The target was glutamyl-tRNA amidotransferase.

Target sequence: MNLTEQINIDIKNAMLAKDAAKLAALRAVKAELLLEASKGGNAEITEEVGQKLVMKLVKQRKDALEIYLTQKRQDLADVEQFQIDVLNTYLPKQMDEAEIRVAVKEIIVQTGASSPSDMGKVMGVATAKLAGKADGKIISAIVKEELAK

Starting binder sequence: MEEELERLFETFRADFRRYLPELRRRVRARGLGPEEAREAVEAGATAYYRAQLTAALEAFYDEHPPTDDDERIYYRAAQLRHELDAEVARLIAQ

The two are predicted to dock like this:
């Protein structure tokens, strides 16, 4: 079942359950899918494009979440976190920063890397092992930090 | 219903244009360095934009729930949202 079909089903179910917070996240995805489809003459959305759309929506909510936490607005932060959780169900499981760091430390040991000059060696392994589970920019930042220790 | 949606977006645009100068004044009063001030404005403006527009859109959808066969409202909202995103980004960058 493609993302568009699943989103339509999930909107119907959320409406029946009167789950307003979930509807907010799902309707955002629906709107983006429709706009994206119009660019290709109503072509179906590929899995890759659909994942990029959902990841963008997650990032927007993560940015807002951090701002609300800084403002001590836990009420608004909780709303953002809930929507992030809803959206993540449409993505492959993503590693958090702590999980990425653990994996990177293991790769550093495995490759025998000891200094920043070994970054290419570590990145080659990390990119292959963590593909689809972690953002390459985050992997690169963590590798740089760990090799500088 | 598209006219109500368009009015919602125009009202929000006006509200944001009033909010942004007030935010800039408050940030200037903090005495931050240039980069820190820019980040503070961007963060505050983004949080305001997201919270206020989301609340308005959800109220609109609650009042006018679209059906599976009536996707025009979702499509129009996405168009208006992307136009507003671009305008907001330009205003913040000033």
């Amino acid at each position: 079942m493609n993302l568009t079909e699943q989103i339509n089903i999930d909107i119907k179910n959320a409406m029946l359950a009167k789950d307003a917070a979930k509807l907010a996240a799902l309707r955002a995805v629906k709107a983006e899918l429709l706009l994206e489809a119009s660019k290709g003459g109503n072509a179906e959305i590929t899995e890759e494009v659909g994942q990029k759309l959902v990841m963008k929506l997650v990032k927007q909510r993560k940015d807002a979440l951090e701002i609300y936490l800084t403002q001590k607005r836990q009420d608004l932060a909780d709303v953002e976190q809930f929507q992030i959780d809803v959206l993540n169900t449409y993505l492959p499981k993503q590693m958090d920063e702590a999980e990425i760091r653990v994996a990177v430390k293991e790769i550093i040991v495995q490759t025998g890397a000891s200094s920043p000059s070994d970054m290419g060696k570590v990145m080659g392994v990390a990119t292959a092992k963590l593909a689809g589970k972690a953002d390459g920019k985050i992997i690169s930042a963590i590798v740089k930090e760990e090799l500088a220790k | 219903m598209e006219e109500e949606l368009e009015r919602l977006f125009e009202t929000f645009r006006a509200d944001f244009r009033r909010y942004l100068p007030e935010l800039r004044r408050r940030v200037r009063a903090r005495g931050l360095g240039p980069e820190e001030a820019r980040e503070a404005v961007e963060a505050g403006a983004t949080a305001y934009y997201r919270a206020q527009l989301t609340a308005a859109l959800e109220a609109f959808y609650d009042e006018h729930p679209p059906t599976d066969d009536d996707e025009r409202i979702y499509y129009r909202a996405a168009q208006l949202r992307h136009e507003l995103d671009a305008e907001v980004a330009r205003l913040i960058a000033q």

All structures were modeled, and every statement about binding is a prediction drawn from those models, not a measurement.

The first mutant, E58->W in helix 2 of the binder, was a poorer predicted binder than the starting design, which served as the parent. E58 had rested against target A24 and formed a salt bridge with target R27. Tryptophan removed the charge and added a bulky ring, either of which may have hurt, but the mutant could not be placed reliably on the target.

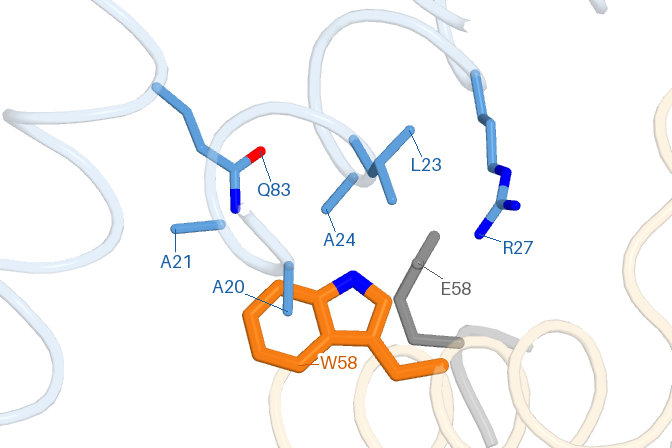
E58->W near target L23, A24 and R27, with the old side chain in gray, the new one in orange and target residues in blue. These views use one predicted model apiece and draw its polar contacts as dashes; the text follows the consensus of the predictions, so the two can differ.

With Y61->F/E71->D, computed binding went down. In the parent, Y61 of helix 2 lay against target R27, while E71 of helix 3 paired with target K30 and touched target L34. The edits were conservative, removing a hydroxyl from the ring and a methylene from the acid. No dependable model of the complex emerged, and this mutant alone could not show which edit was responsible.

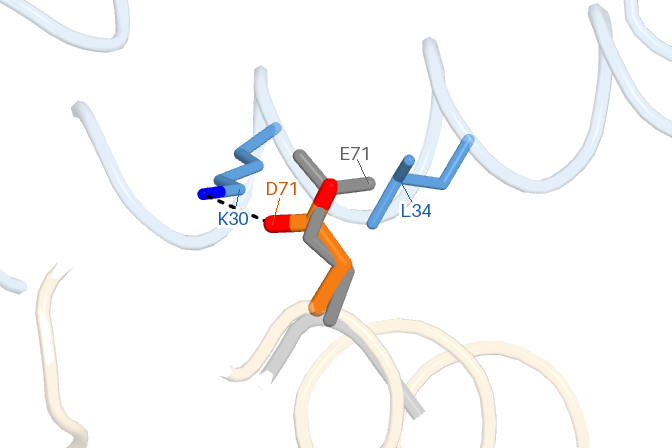
The E71->D edit beside target K30 and L34.

Y61->W/Y75->F also gave a poorer predicted binder. W61 still met target R27, and F75 in helix 3 kept the tyrosine's contacts with target L34 and S38 but not with L35. Elsewhere, binder E71 lost target L34, binder A78 lost target L35, and binder H82 lost its hydrogen bond to target E32. This suggested a looser fit along helix 3, although neither edit could be singled out.

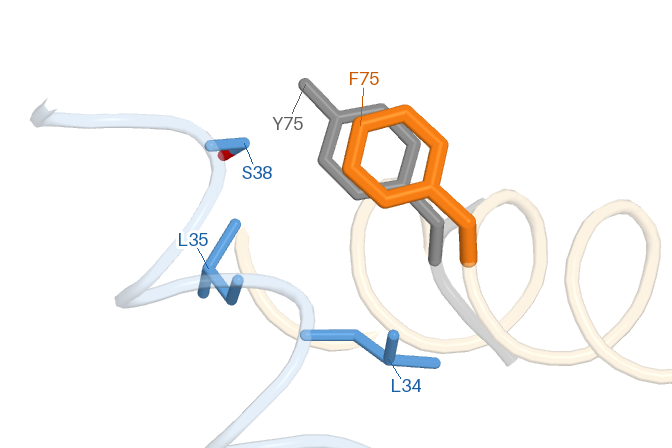
The Y75->F edit with target L34, L35 and S38.

A43->E left computed binding about the same, and the parent was retained. This helix 2 position touched target I67 as either alanine or glutamate, and the added carboxylate found no charged partner. A backbone hydrogen bond appeared between binder D68 and target K30, without evident benefit.

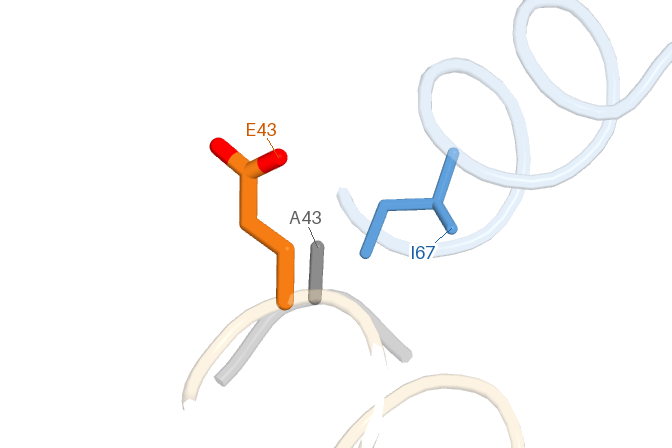
A43->E next to target I67.

Computed binding fell sharply with Y74->H/Q79->M, both in helix 3. Binder Y74 had hydrogen-bonded to target R27 and lain across target R27, K30 and L34, whereas binder Q79 only grazed target L35. The mutant's placement was uncertain. A smaller, more polar histidine would plausibly cover that surface less well than tyrosine, but the methionine could also have contributed.

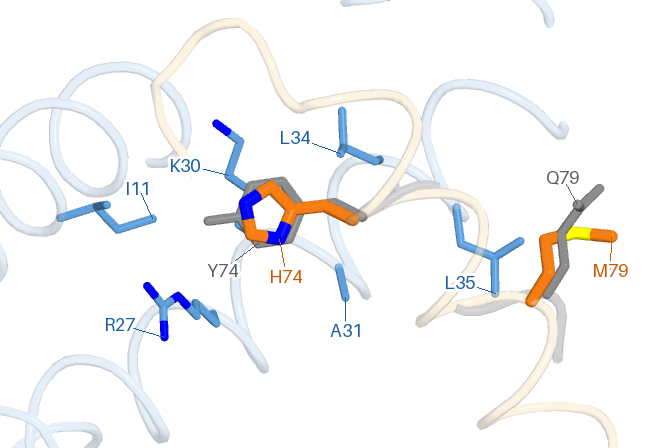
Y74->H/Q79->M among target R27, K30, A31, L34 and L35.

E71->D on its own produced a better predicted binder and became the parent. Aspartate preserved both the salt bridge to target K30 and the contact with target L34, so the contacts did not explain the gain. A shorter acid may hold the same ion pair with less flexibility to lose. The result also implicated Y61->F in the earlier decline of Y61->F/E71->D, suggesting a role for the tyrosine hydroxyl.

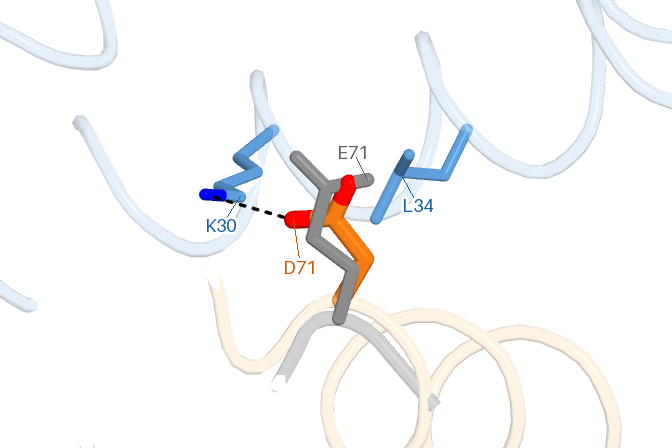
E71->D with target K30 and L34.

Against this new parent, R50->W/E58->Q lowered computed binding. R50 in helix 2 had formed a salt bridge with target E80 while lying close to the like-charged target R61. Tryptophan removed that potential repulsion and contacted target Q60, R61 and A64, but gave up the bridge. Binder Q58 lost the ion pair with target R27 and only brushed target A20 and A24, and binder A43 came away from target I67. The new packing apparently did not make up for these losses.

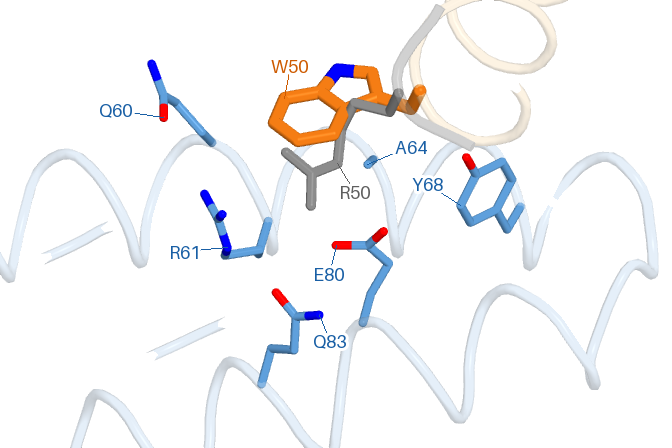
The R50->W edit amid target Q60, R61, A64 and E80.

The mutant R50->K/D71->Y was a far poorer predicted binder, with no trustworthy bound arrangement. Lysine kept the positive charge that binder R50 had offered target E80, though with a shorter reach. Tyrosine replaced the acid facing target K30 with a large neutral ring. The latter was the more drastic chemical change, but the effects were not separated.

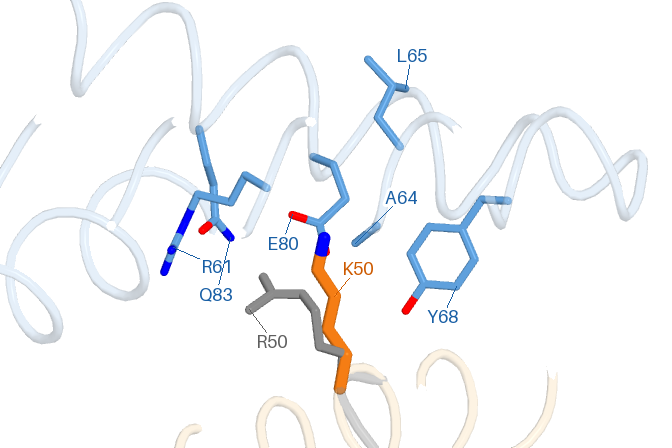
The R50->K edit, laid onto the parent's pose, near target R61, Y68 and E80.

Computed binding went down with E58->L. Leucine maintained the contact with target A24 but could not form the salt bridge to target R27. Because this single edit kept the packing and removed the charge, it suggested that the carboxylate was what mattered at binder position 58, consistent with the tryptophan and glutamine mutants.

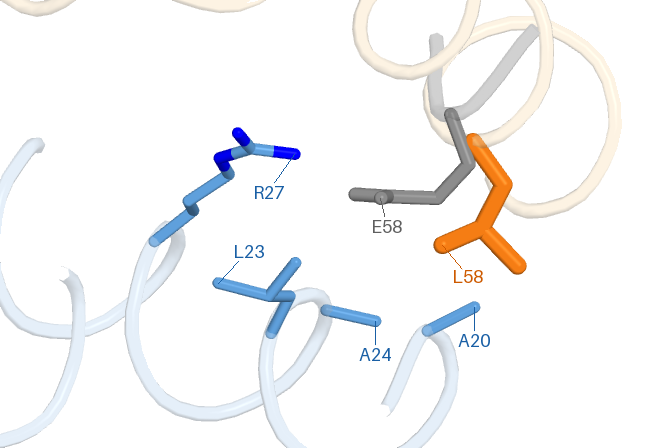
E58->L beside target A20, L23, A24 and R27.

Y61->Q caused a large drop in computed binding. The ring of binder Y61 had lain against target R27, and aromatic faces are generally good partners for arginine's flat, charged group. Glutamine can form hydrogen bonds but offers no comparable surface. Loss of the ring was the likely cause, although the complex was too uncertain to inspect.

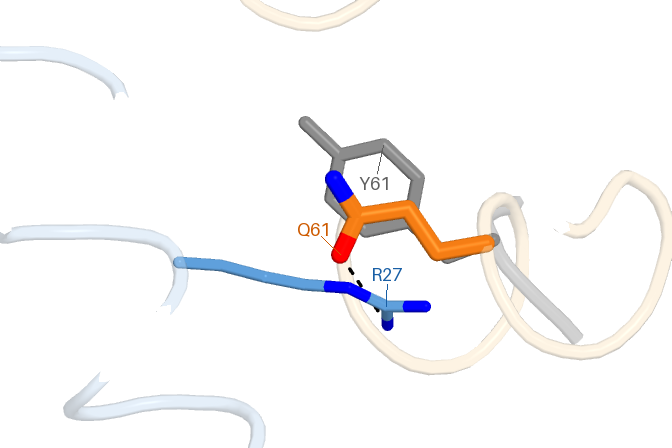
Y61->Q next to target R27.

E58->S/A78->L yielded a much poorer predicted binder that could not be docked with confidence. Serine removed the charge that binder E58 had presented to target R27. In helix 3, A78 had fitted against target A31 and L35, where a leucine might have crowded the helices apart. Since other replacements of E58 had already been unfavorable, the cost of the leucine itself remained unknown.

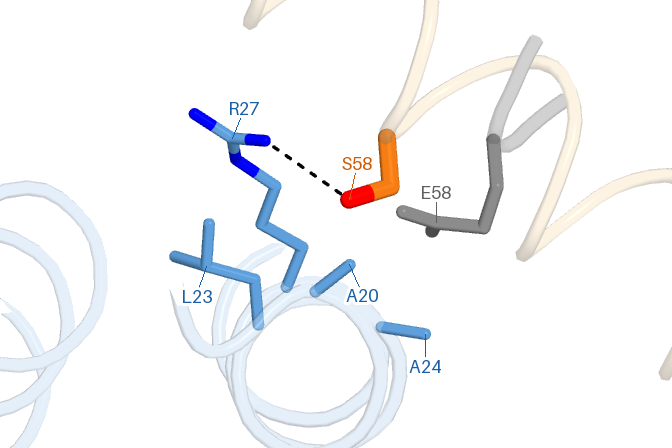
The E58->S edit with target A20, L23, A24 and R27.

With Q79->E, computed binding went down steeply, and the model settled on no reliable complex. Binder Q79 had made only glancing contact with target L35, so its contacts did not account for so large an effect. Glutamate is nearly the same size as glutamine, which pointed to the charge, perhaps poorly tolerated beside a hydrophobic part of the target.

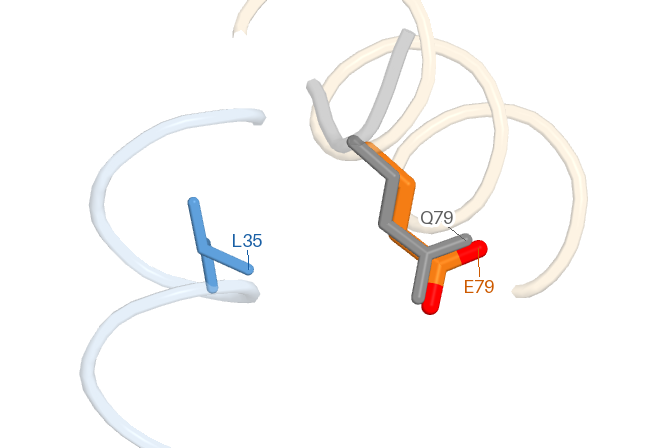
Q79->E near target L35.

D71->I was likewise a far poorer predicted binder. Isoleucine could in principle have packed against target L34, but it could not replace the salt bridge from binder D71 to target K30, and its actual contacts could not be established. Together with the tyrosine mutant, this suggested that the position needed an acid more than additional hydrophobic surface.

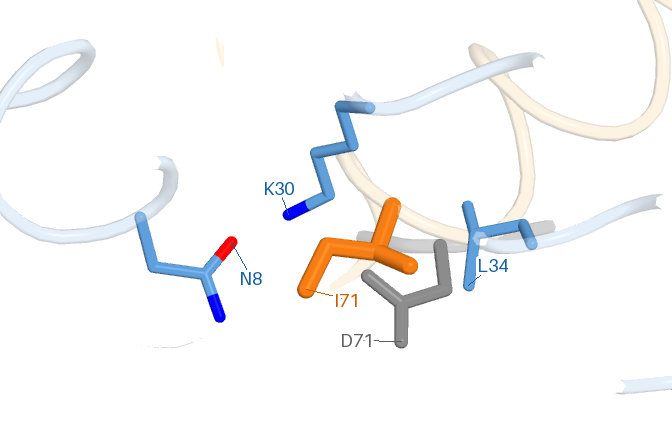
D71->I, laid onto the parent's pose, with target N8, K30 and L34.

R30->Q/P65->L raised computed binding by a large margin, and this mutant, still carrying E71->D, became the parent. Binder position 30, in helix 1, had no lasting contact with the target before or after. P65, in the loop between helices 2 and 3, had none either, and L65 only skimmed target M15. The gains appeared at neighboring residues: binder D62 formed a salt bridge with target R27, and binder P66 settled against target M15. Replacing a conformationally restricted proline may have let the loop and the end of helix 2 fit the target more closely, but neither edit was tested alone.

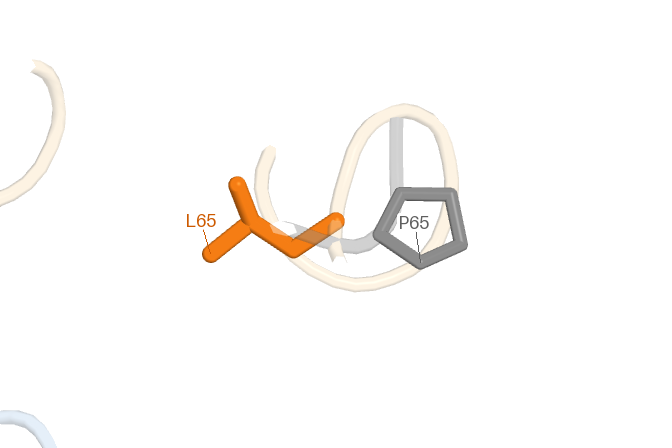
The P65->L edit, with no target residue close enough to be drawn.

A47->F made a poorer predicted binder than the updated parent. A47 in helix 2 had nestled against target I67 and Y68, with a backbone hydrogen bond to Y68. Phenylalanine contacted target Y68 and L76 but lost that bond and the I67 contact. Binder A43 shifted from target I67 to Q71, and binder R50 exchanged its packing against target R61 and E80 for A64. The large ring seemed to displace a stretch of helix that alanine had allowed to sit close.

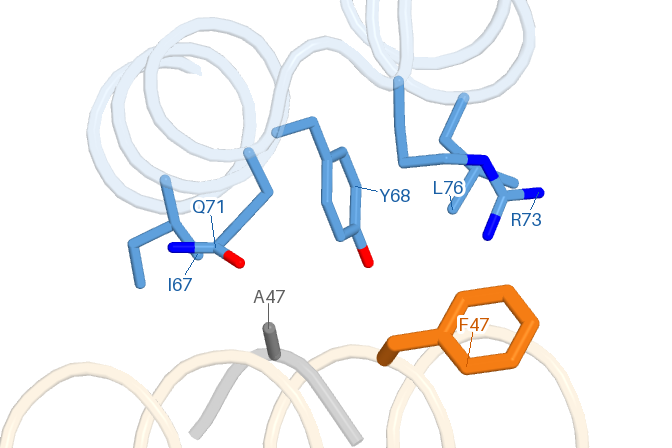
A47->F among target I67, Y68, Q71 and L76.

Computed binding declined with Y48->F/D85->E. Binder position 48, in helix 2, made no persistent contact with the target in either form. In helix 3, the longer E85 reached target K56 to form a salt bridge that D85 had not made. Helix 2 also changed partners: binder A43 moved from target I67 to D63, and binder T46 and A47 gained target Q60 and A64, respectively. The added ion pair may have come at the price of a less favorable overall fit.

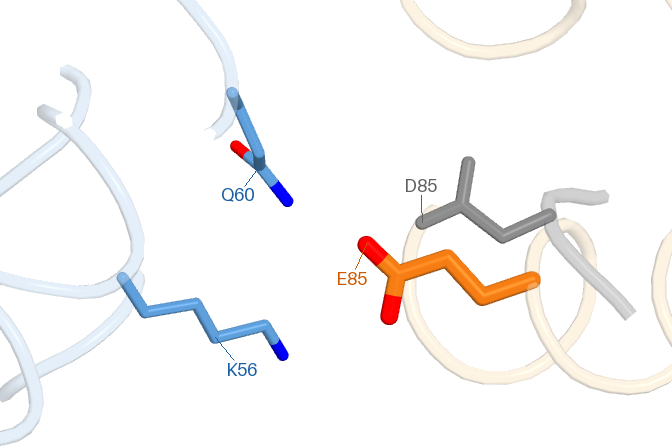
The D85->E edit near target K56 and Q60.

D68->E made no appreciable difference to computed binding and was not carried forward. Binder D68, a loop residue, had paired with target K12 in the starting design but had no stable partner in this parent. Glutamate found none either, consistent with a position where the length of the acid mattered little.

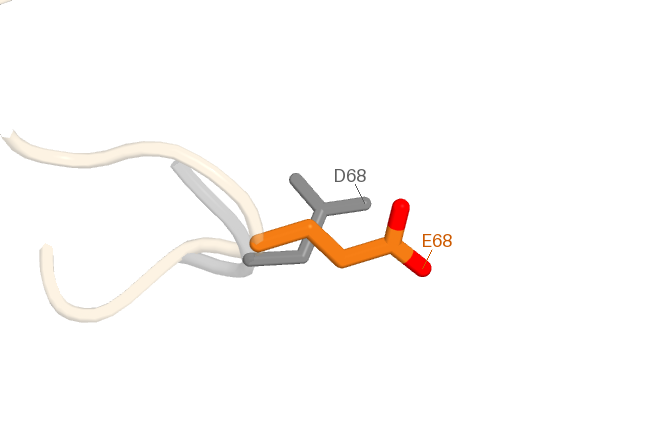
D68->E, with no target residue near enough to be shown.

The combination D68->E/D85->E was a poorer predicted binder. Binder E68 again stayed free of the target, while E85 only lightly touched target K56 and Q60, without a salt bridge. Binder A51 gained a backbone hydrogen bond to target Y68. As D68->E alone had been neutral, D85->E was the probable cause, in line with the earlier mutant that contained it, although the contacts gave no clear reason.

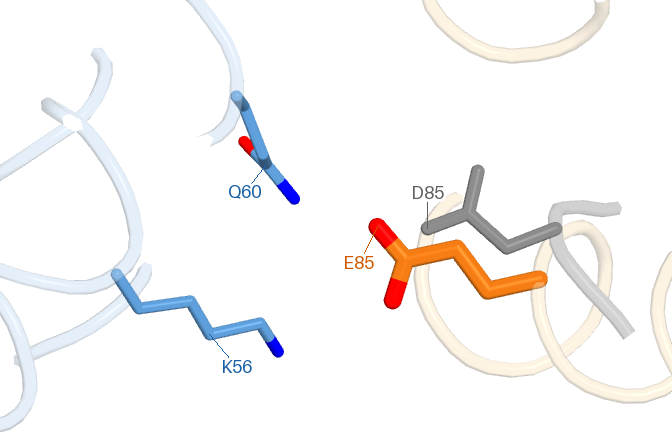
The D85->E edit with target K56 and Q60.

The best design overall was R30->Q/P65->L/E71->D, a far better predicted binder than the starting design, with a confidently modeled interface.

Final binder sequence: MEEELERLFETFRADFRRYLPELRRRVRAQGLGPEEAREAVEAGATAYYRAQLTAALEAFYDEHLPTDDDDRIYYRAAQLRHELDAEVARLIAQ

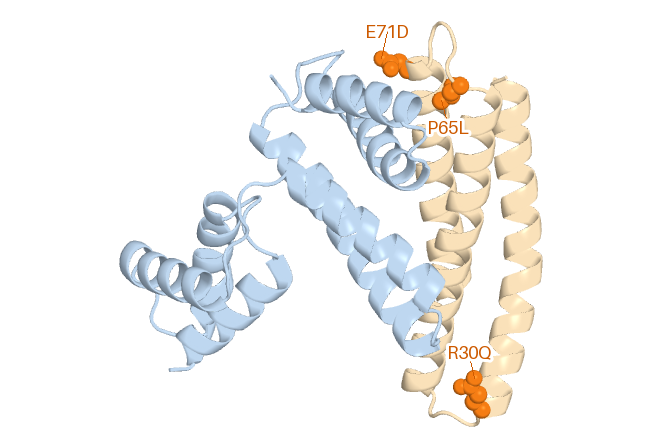
The whole final complex, with the target in pale blue, the binder in pale orange and the side chains that differ from the start as orange spheres.

Taken together, the predictions favored a binder that met target R27 and K30 with acids and aromatic rings. Target R27 was surrounded by binder E58 and D62, which supplied charge, and Y61 and Y74, which supplied flat packing surfaces. Target K30 was best served by an acid at binder position 71, with aspartate preferred to glutamate. Further along helix 3, Y75 and the small A78 covered the hydrophobic patch of target A31, L34 and L35, and binder H82 hydrogen-bonded to target E32. On helix 2, the favored arrangement kept a small residue at position 47 against target I67 and Y68, and binder R50 paired with target E80. Binder Q30 and L65 were favored as a pair, accompanied by packing of binder P66 against target M15, while binder positions 43 and 68 accepted glutamate without benefit.

The predictions argued against removing the binder's acids at 58 or 71, replacing Y61, placing a large ring at 47, introducing a negative charge at 79 and, probably, lengthening D85. Replacements of binder R50, Y74, Y75 and A78 occurred only in double mutants, all poorer predicted binders, so the case for keeping those residues was suggestive but less direct.